# Side-chain requirements of a minibinder against an acyl-CoA ligase

The target was an acyl-CoA ligase from Sphingomonadaceae, represented by a sequence that may be a single domain of the enzyme. Its site comprised a β-strand available for backbone pairing, with a largely hydrophobic helical surface on one side and a more polar helix on the other.

Target sequence: MKLSDPLFGDVELRPIDHVLLRGNPTHPALDGRSGCHDFSELEQALARLAGWLAGFGLERGARVASWIAKGPVAALMPLAAPRAGLVHVPINPLLKHAQVAHILSDSGAALLIGTAARLDTLGEGDVPSGCHLHPEGDAAAAMRGGRG

Starting minibinder, 71 residues: REILRALLEQVEVTVRPSTNPDIKVVRFFSEELGIDAEMYVNAEDFDPDDEEDILEAFDMVMGPAVDFLQQ

The predicted pose of the binder on its target:
């Protein structure tokens, strides 16, 4: 079904995940566009991040929290977590450690991805025993394939 | 902002209190769009009957993705 002109999959109310994953060939001019990200690379990054999350072996519906600034990880987490069967819990980067501790406890988050600086503000008792901390650099590395 | 508003029209939104009555949890779910998120908001800053408050919470969830794709 075609609901738009040649921009299919890019501009409409289609599933956002679908747009990112499919990288419509007619849009891209996928390769050779000046100043644009390659949709194939974005799809790979999303798949890698989702795979990284899935690799933790969490039950479906487990929560993964993110406490990070704007950037590629923050952009892809909302899509990657549901793809891995998880529920994303974005945390306002301006919150303080006590507020974050409440969110982790109430949500039962199994993972918290945060910037190193933010994670360093969390003391004992702020992180539930079932919640594992990861710096966003680990997620970013996974998106790139981990090494090169 | 208009992209977020359009997406939100296809998203199921539910609001529940957290274990702290000063904080509410807004769940955004759409199997079709691949969205499943919970946003924690201060109850004093969030009116579940105010469409702009719901949109602001949704922006916290999906805004980074939308902004990234538009840039």
């Amino acid at each position: 079904m075609k609901l738009s002109d040649p921009l299919f999959g890019d501009v409409e109310l289609r599933p956002i995940d679908h747009v990112l994953l499919r990288g419509n060939p007619t849009h891209p001019a996928l390769d050779g566009r000046s100043g644009c990200h390659d949709f194939s690379e974005l799809e790979q990054a999303l798949a890698r991040l989702a795979g990284w999350l899935a690799g933790f072996g969490l039950e479906r519906g487990a929560r993964v929290a993110s406490w990070i600034a704007k950037g590629p990880v923050a952009a892809l987490m909302p899509l990657a977590a549901p793809r891995a069967g998880l529920v994303h819990v974005p945390i306002n980067p301006l919150l303080k450690h006590a507020q974050v501790a409440h969110i982790l406890s109430d949500s039962g988050a199994a993972l918290l991805i945060g910037t190193a600086a933010r994670l360093d503000t969390l003391g004992e008792g702020d992180v539930p025993s079932g919640c594992h901390l990861h710096p966003e650099g680990d997620a970013a590395a996974a998106m790139r394939g981990g090494r090169g | 902002r208009e992209i977020l508003r359009a997406l939100l029209e296809q998203v199921e939104v539910t609001v529940r209190p957290s274990t702290n009555p000063d904080i509410k949890v807004v769940r955004f779910f759409s199997e079709e769009l691949g969205i499943d998120a919970e946003m924690y908001v201060n109850a004093e800053d969030f009116d579940p009957d105010d469409e702009e408050d719901i949109l602001e919470a949704f922006d916290m969830v999906m805004g980074p993705a939308v902004d990234f794709l538009q840039q």

All structures and outcomes described here were computed, and no affinity was measured.

In the starting model, the binder's third strand paired with target H88 through the backbones of D36 and E38. Its second helix lay across the hydrophobic surface, while Y40 and the loop from S18 to N20 met the polar helix. Each candidate was made from the best design so far, termed the current lead, and compared with it.

## The paired strand and its flanking surfaces

By the model's reckoning, D36I/E38W/Q71N was about as good a binder as the starting design. Both strand positions kept their backbone hydrogen bonds to target H88. W38 gave up the salt bridge to target R63 and instead rested against R63, V87 and S107, while binder R16 gained a salt bridge to target D106 in the shifted pose, possibly in compensation. Position 71 made no steady contact in either form.

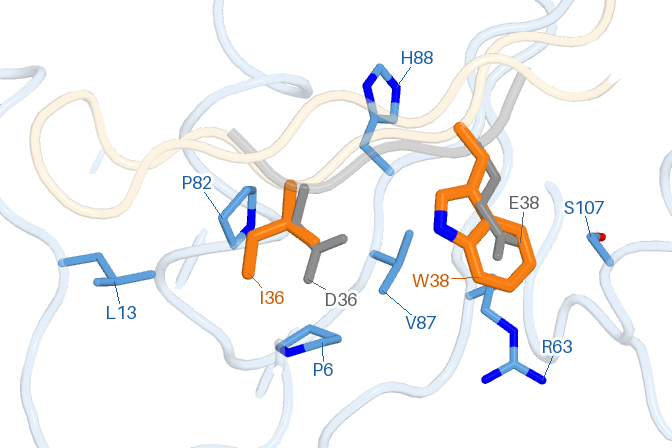
D36I and E38W near target R63, P82, V87, H88 and S107, with old side chains in gray, new ones in orange and target residues in blue. Here and below, any dashes link polar atoms that lie close in one sampled model; some don't hold up in repeat predictions, and the text doesn't count them.

The prediction for Q10S was a neutral change. Neither glutamine nor serine at this first-helix position held a steady contact with the target. Binder M39 lost its contact with target P90 at no evident cost.

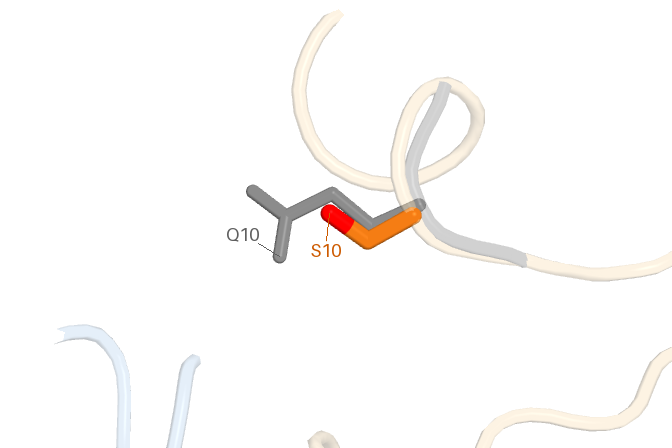
Q10S, with the old binder laid onto the new pose and no target residue close enough to be drawn.

The N20S/M62F candidate lost predicted affinity. In the second helix, F62 reached target I16 and P78, where methionine had only grazed P78 and L79. In the loop, however, serine largely gave up the contact that N20 had made with target H102. That loss may have outweighed the added hydrophobic contact, although the substitutions were not tested separately.

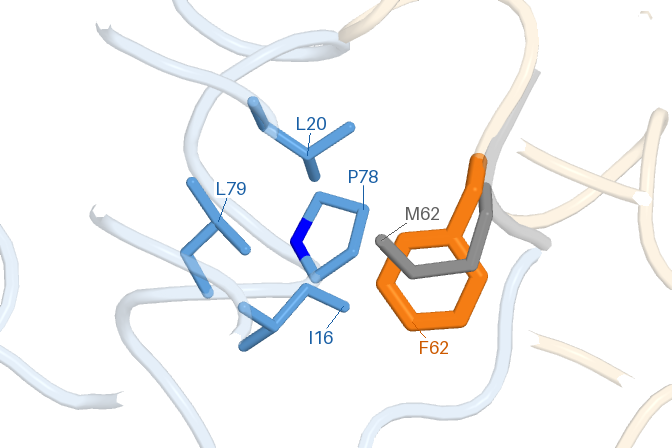
M62F beside target I16, L20, P78 and L79.

L7F/A37G/E38R behaved in the model as a compromised binder. F7 gained a contact with target L20, but glycine removed the methyl group that A37 had set against target H88. R38 also replaced the salt bridge to target R63 with a like charge close by. Either strand substitution could plausibly account for the decline.

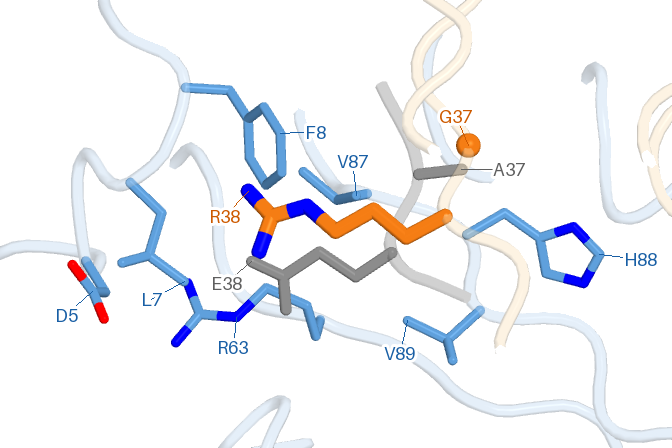
A37G and E38R near target F8, R63, V87 and H88.

Against the target, S18Y/I23T/L33I made for a worse predicted binder. I33 settled against target P15, and Y18 lay against target H102 and D106, hydrogen bonding to the H102 backbone. Meanwhile, binder positions 20 and 23 lost their contacts with H102, and T19 lost its hydrogen bonds to D106. Disruption of this loop network was a likely cause.

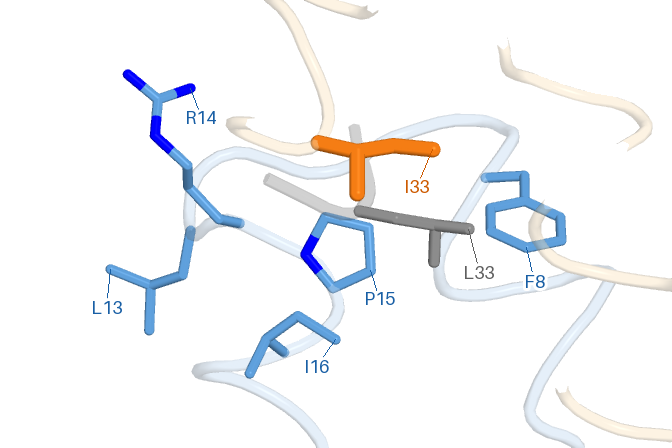
L33I near target R14, P15 and I16.

By the model's reckoning, A65F/F68Y was a stronger binder than the starting design, and it became the current lead. In the second helix, A65 had scarcely reached target A75, whereas phenylalanine engaged I16, A75, L76 and L79. Y68 retained the contacts of F68 with target L42, P72 and A75. Filling the hydrophobic patch at position 65 was therefore the likelier source of the gain, though its effect was not isolated.

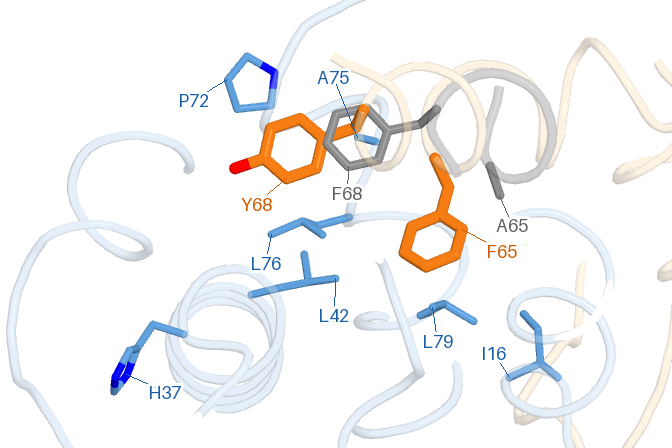
A65F and F68Y among target I16, L42, P72, A75, L76 and L79.

L8Q/L69A amounted to a neutral change in the prediction. Position 8 had no steady target contact before or after. Alanine at position 69 only brushed target L20, against which leucine had rested, suggesting that this contact contributed little.

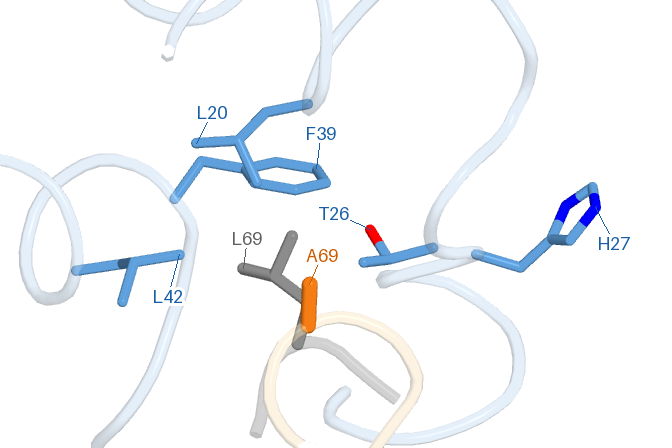
L69A near target L20, H27 and L42.

## The third strand and neighbouring helices

The I35E/Y40Q/P48Y candidate suffered a large loss of predicted affinity. Y40 had lain against target V89, I103, D106 and S107, hydrogen bonding to D106 and the S107 backbone. Glutamine kept the interactions with I103 and D106 but lost the rest. E35 also brought a charge to the edge of the nonpolar target residues P78, L79 and P82, while position 48 made no steady contact. Both the missing ring and the new carboxylate were plausible causes.

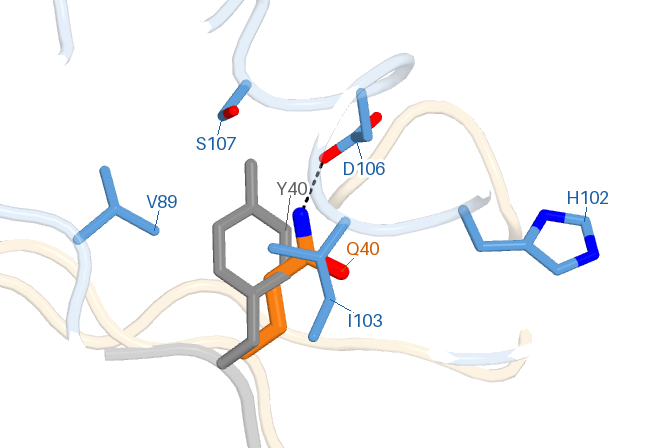
Y40Q beside target V89, I103, D106 and S107.

E38D behaved in the model as a binder equivalent to the current lead. The shorter acid kept the salt bridge to target R63 and the backbone pairing with H88. It no longer lay against target V87, so that contact appeared dispensable.

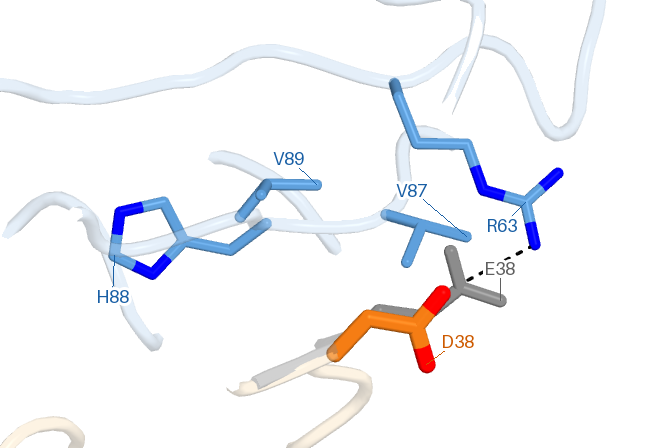
E38D beside target R63, V87 and H88.

Q10R made for an essentially unchanged binder in the prediction. In the current lead, glutamine skimmed target F8 and P15, and arginine made a similarly marginal approach to target L3. Like the serine result, this suggested a peripheral position.

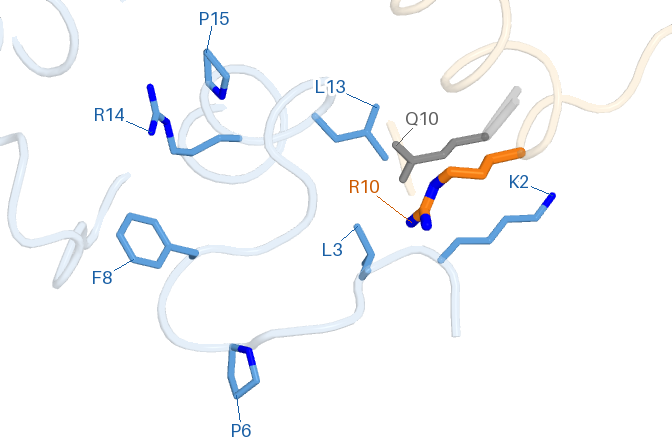
Q10R near target L3, F8 and P15.

The model judged Q10K/E38D/M39R a weaker binder than the current lead. K10 made no steady contact, and D38 kept its salt bridge. R39 scarcely reached target P90, which methionine had covered, and binder V61 also lost P90 as the pose shifted. Since E38D alone and other substitutions at position 10 were neutral, the charge introduced beside this nonpolar proline was the probable cause.

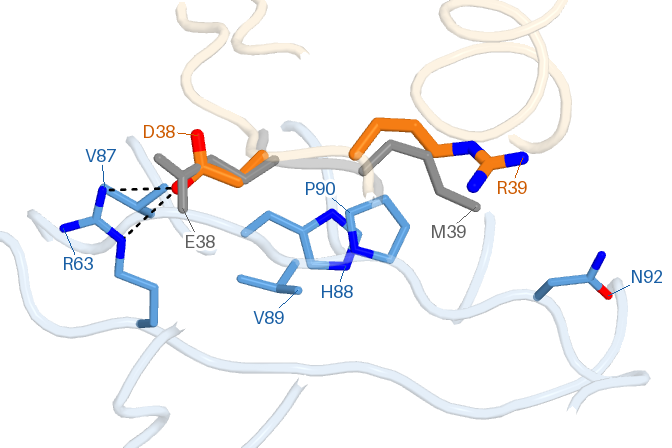
E38D and M39R near target R63, H88, P90 and N92.

For M60I, the computed outcome was a setback. Methionine had extended from the second helix to target N92, whereas isoleucine made no steady contact and the pose shifted. This substitution was tested alone, and its cost may reflect the shorter reach of isoleucine or the poorer fit of a β-branched residue in a helix.

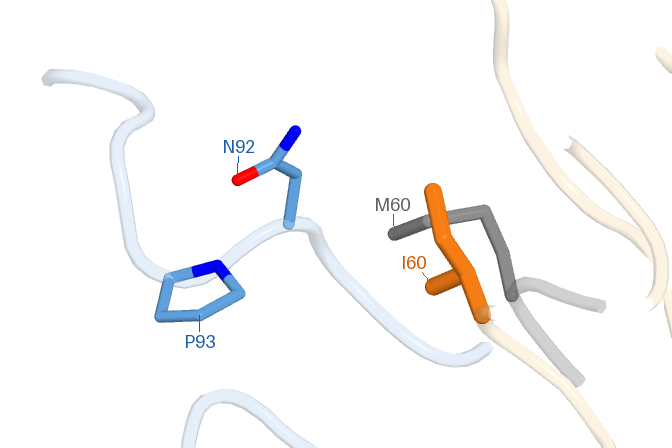
M60I near target N92 and P93.

The T19V/A37E candidate was predicted to lose a great deal of affinity. V19 retained the backbone hydrogen bond to target D106 but lacked the hydroxyl for the side-chain bond. E37 gained a hydrogen bond to target H88 and a contact with P78, yet it placed a carboxylate where a methyl group had sat. The cost of partly burying that charge, the lost loop bond, or both could explain the result.

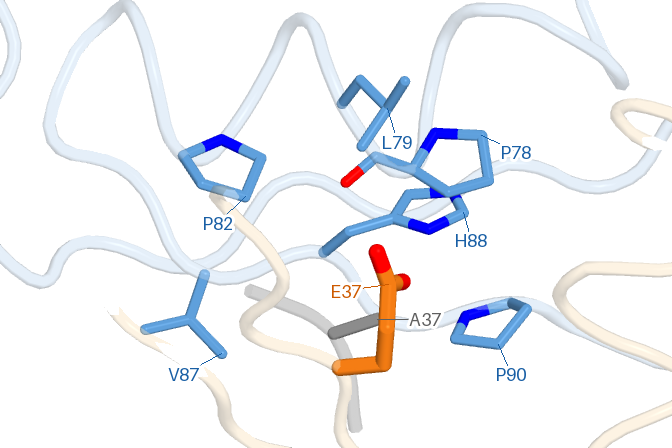
A37E among target P78, L79, P82 and H88.

## Around the binder's sheet

R16Q/E38I behaved as a compromised binder in the model. Q16 removed a positive charge from the vicinity of target R63 and made no steady contact. I38 kept its interactions with target V87 and H88 but lost the salt bridge, and binder N20 slipped from target H102. Because the earlier W38 candidate had tolerated losing that bridge, its absence alone was an insufficient explanation.

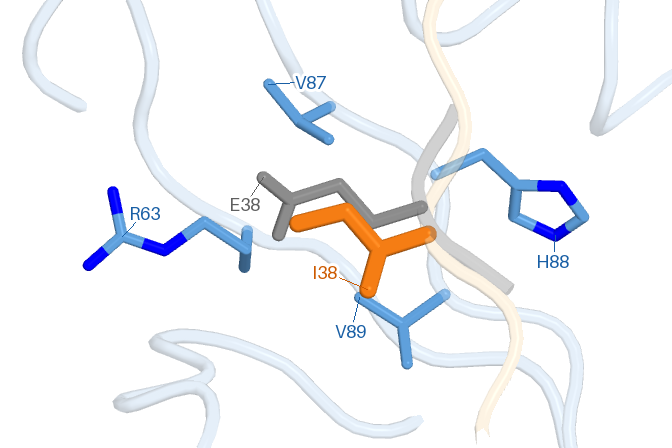
E38I beside target R63, V87 and H88.

Against the target, I23V made for a binder of about the same predicted strength. Valine in the second strand still reached target H102 despite being one carbon smaller, so a compact aliphatic side chain appeared sufficient.

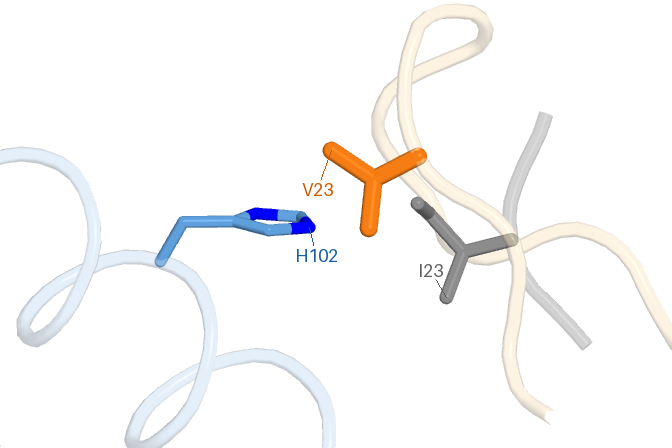
I23V beside target H102.

By the model's reckoning, R16D/G34I bound more weakly than the current lead. D16 formed no salt bridge with target R63, nor any other steady contact. I34 gained contacts with target P82 and R83, including a backbone hydrogen bond to R83, but binder D36 lost target P82 and binder M62 lost target P78. The strand may have needed glycine's conformational freedom, or R16 may have been useful despite the nearby like charge.

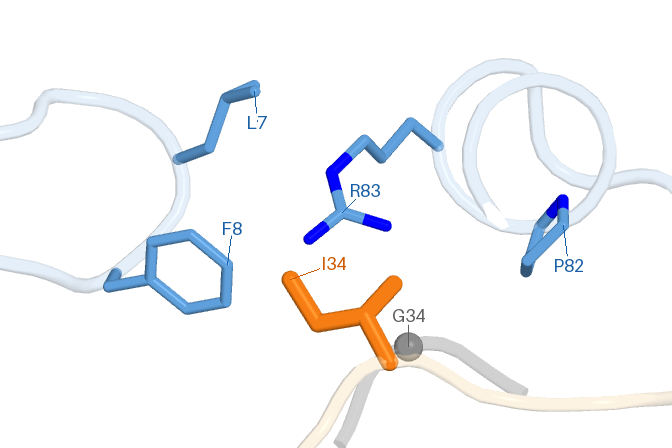
G34I near target P82 and R83.

## The second helix and its surroundings

The predicted result for Q10K/G34F/F65V was a setback. K10 had no steady partner, and F34 reached target P15. V65 touched target A75, P78 and L79 but lost the contacts that phenylalanine had made with I16 and L76. This was consistent with a need for bulk at position 65, although replacing G34 may also have contributed.

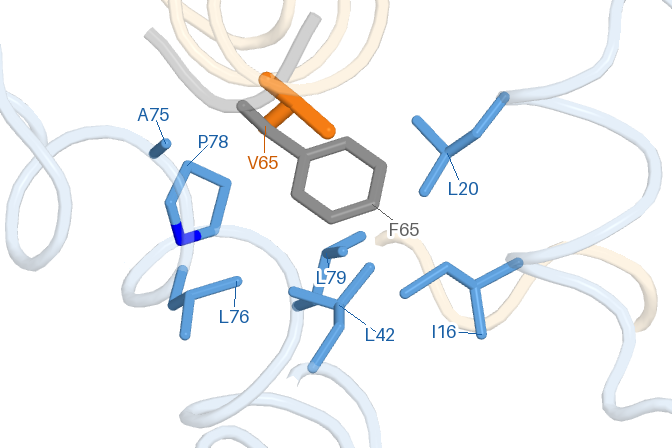
F65V among target I16, A75, L76, P78 and L79.

The I3T/E9A/L69I candidate gained predicted affinity and became the current lead. Positions 3 and 9 in the first helix made no steady target contact before or after. I69 left target L20 and only brushed D17 and L42 as the pose shifted. These contacts did not explain the gain.

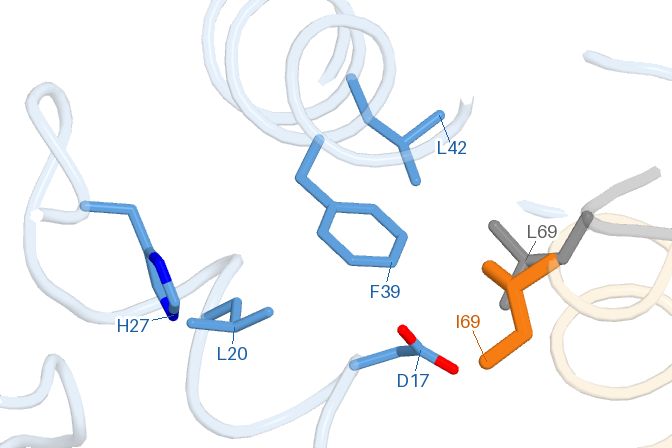
L69I near target D17, L20 and L42.

E56D behaved in the model as an improved binder and was carried forward. Neither acid at this second-helix position contacted the target steadily, but the pose shifted and binder F65 gained a contact with target L20. The benefit was presumably indirect, perhaps arising from the seating of the helix.

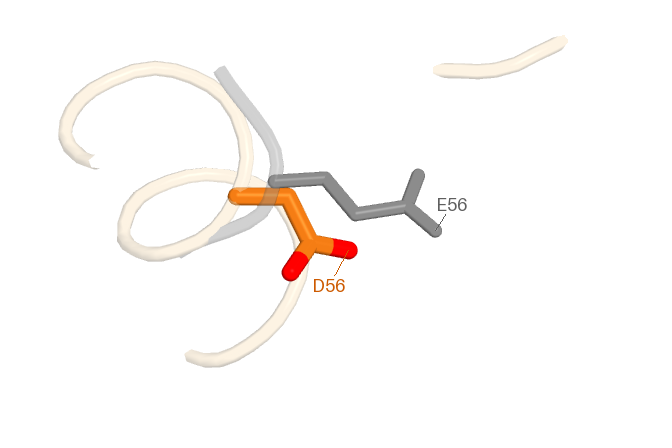
E56D, with no target residue close enough to be drawn.

## The complete interface

The best design overall carried I3T/E9A/E56D/A65F/F68Y/L69I. It was predicted to be a far better binder than the starting design, and its interface was modelled with confidence.

Final sequence: RETLRALLAQVEVTVRPSTNPDIKVVRFFSEELGIDAEMYVNAEDFDPDDEEDILDAFDMVMGPFVDYIQQ

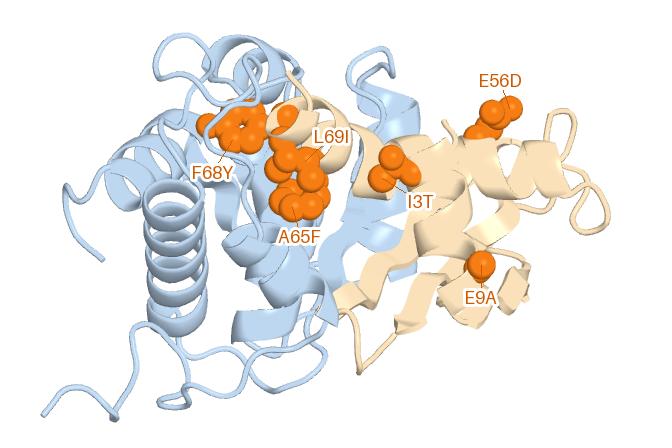
The whole final complex, with the target in pale blue, the binder in pale orange and side chains that differ from the start as orange spheres.

The predictions favored a binder strand paired with target H88 through the backbones of positions 36 and 38. Along it, they favored a small nonpolar A37, an uncharged M39 beside target P90, and a Y40 offering both a ring and a hydroxyl to the region around target D106 and S107. Position 38 accepted either acid opposite target R63, and tryptophan in one combination. On the polar flank, the preferred arrangement set binder S18, T19 and N20 against target H102 and D106, supported by isoleucine or valine at position 23.

On the hydrophobic flank, the predictions favored a large aromatic residue at binder position 65, covering target L20, A75, L76 and L79, and another at position 68 near target L42 and P72. Methionine was preferred to isoleucine at position 60, and aspartate to glutamate at position 56. The final model also showed a salt bridge from binder D67 to target K70, whose contribution was untested.

The predictions disfavored candidates that introduced charge at binder positions 35, 37 or 39, placed arginine at 38, shrank the aromatic residues at 40 or 65, disturbed the polar loop, or replaced R16 or G34. These cautions remained inferences, since each came from substitutions made in combination.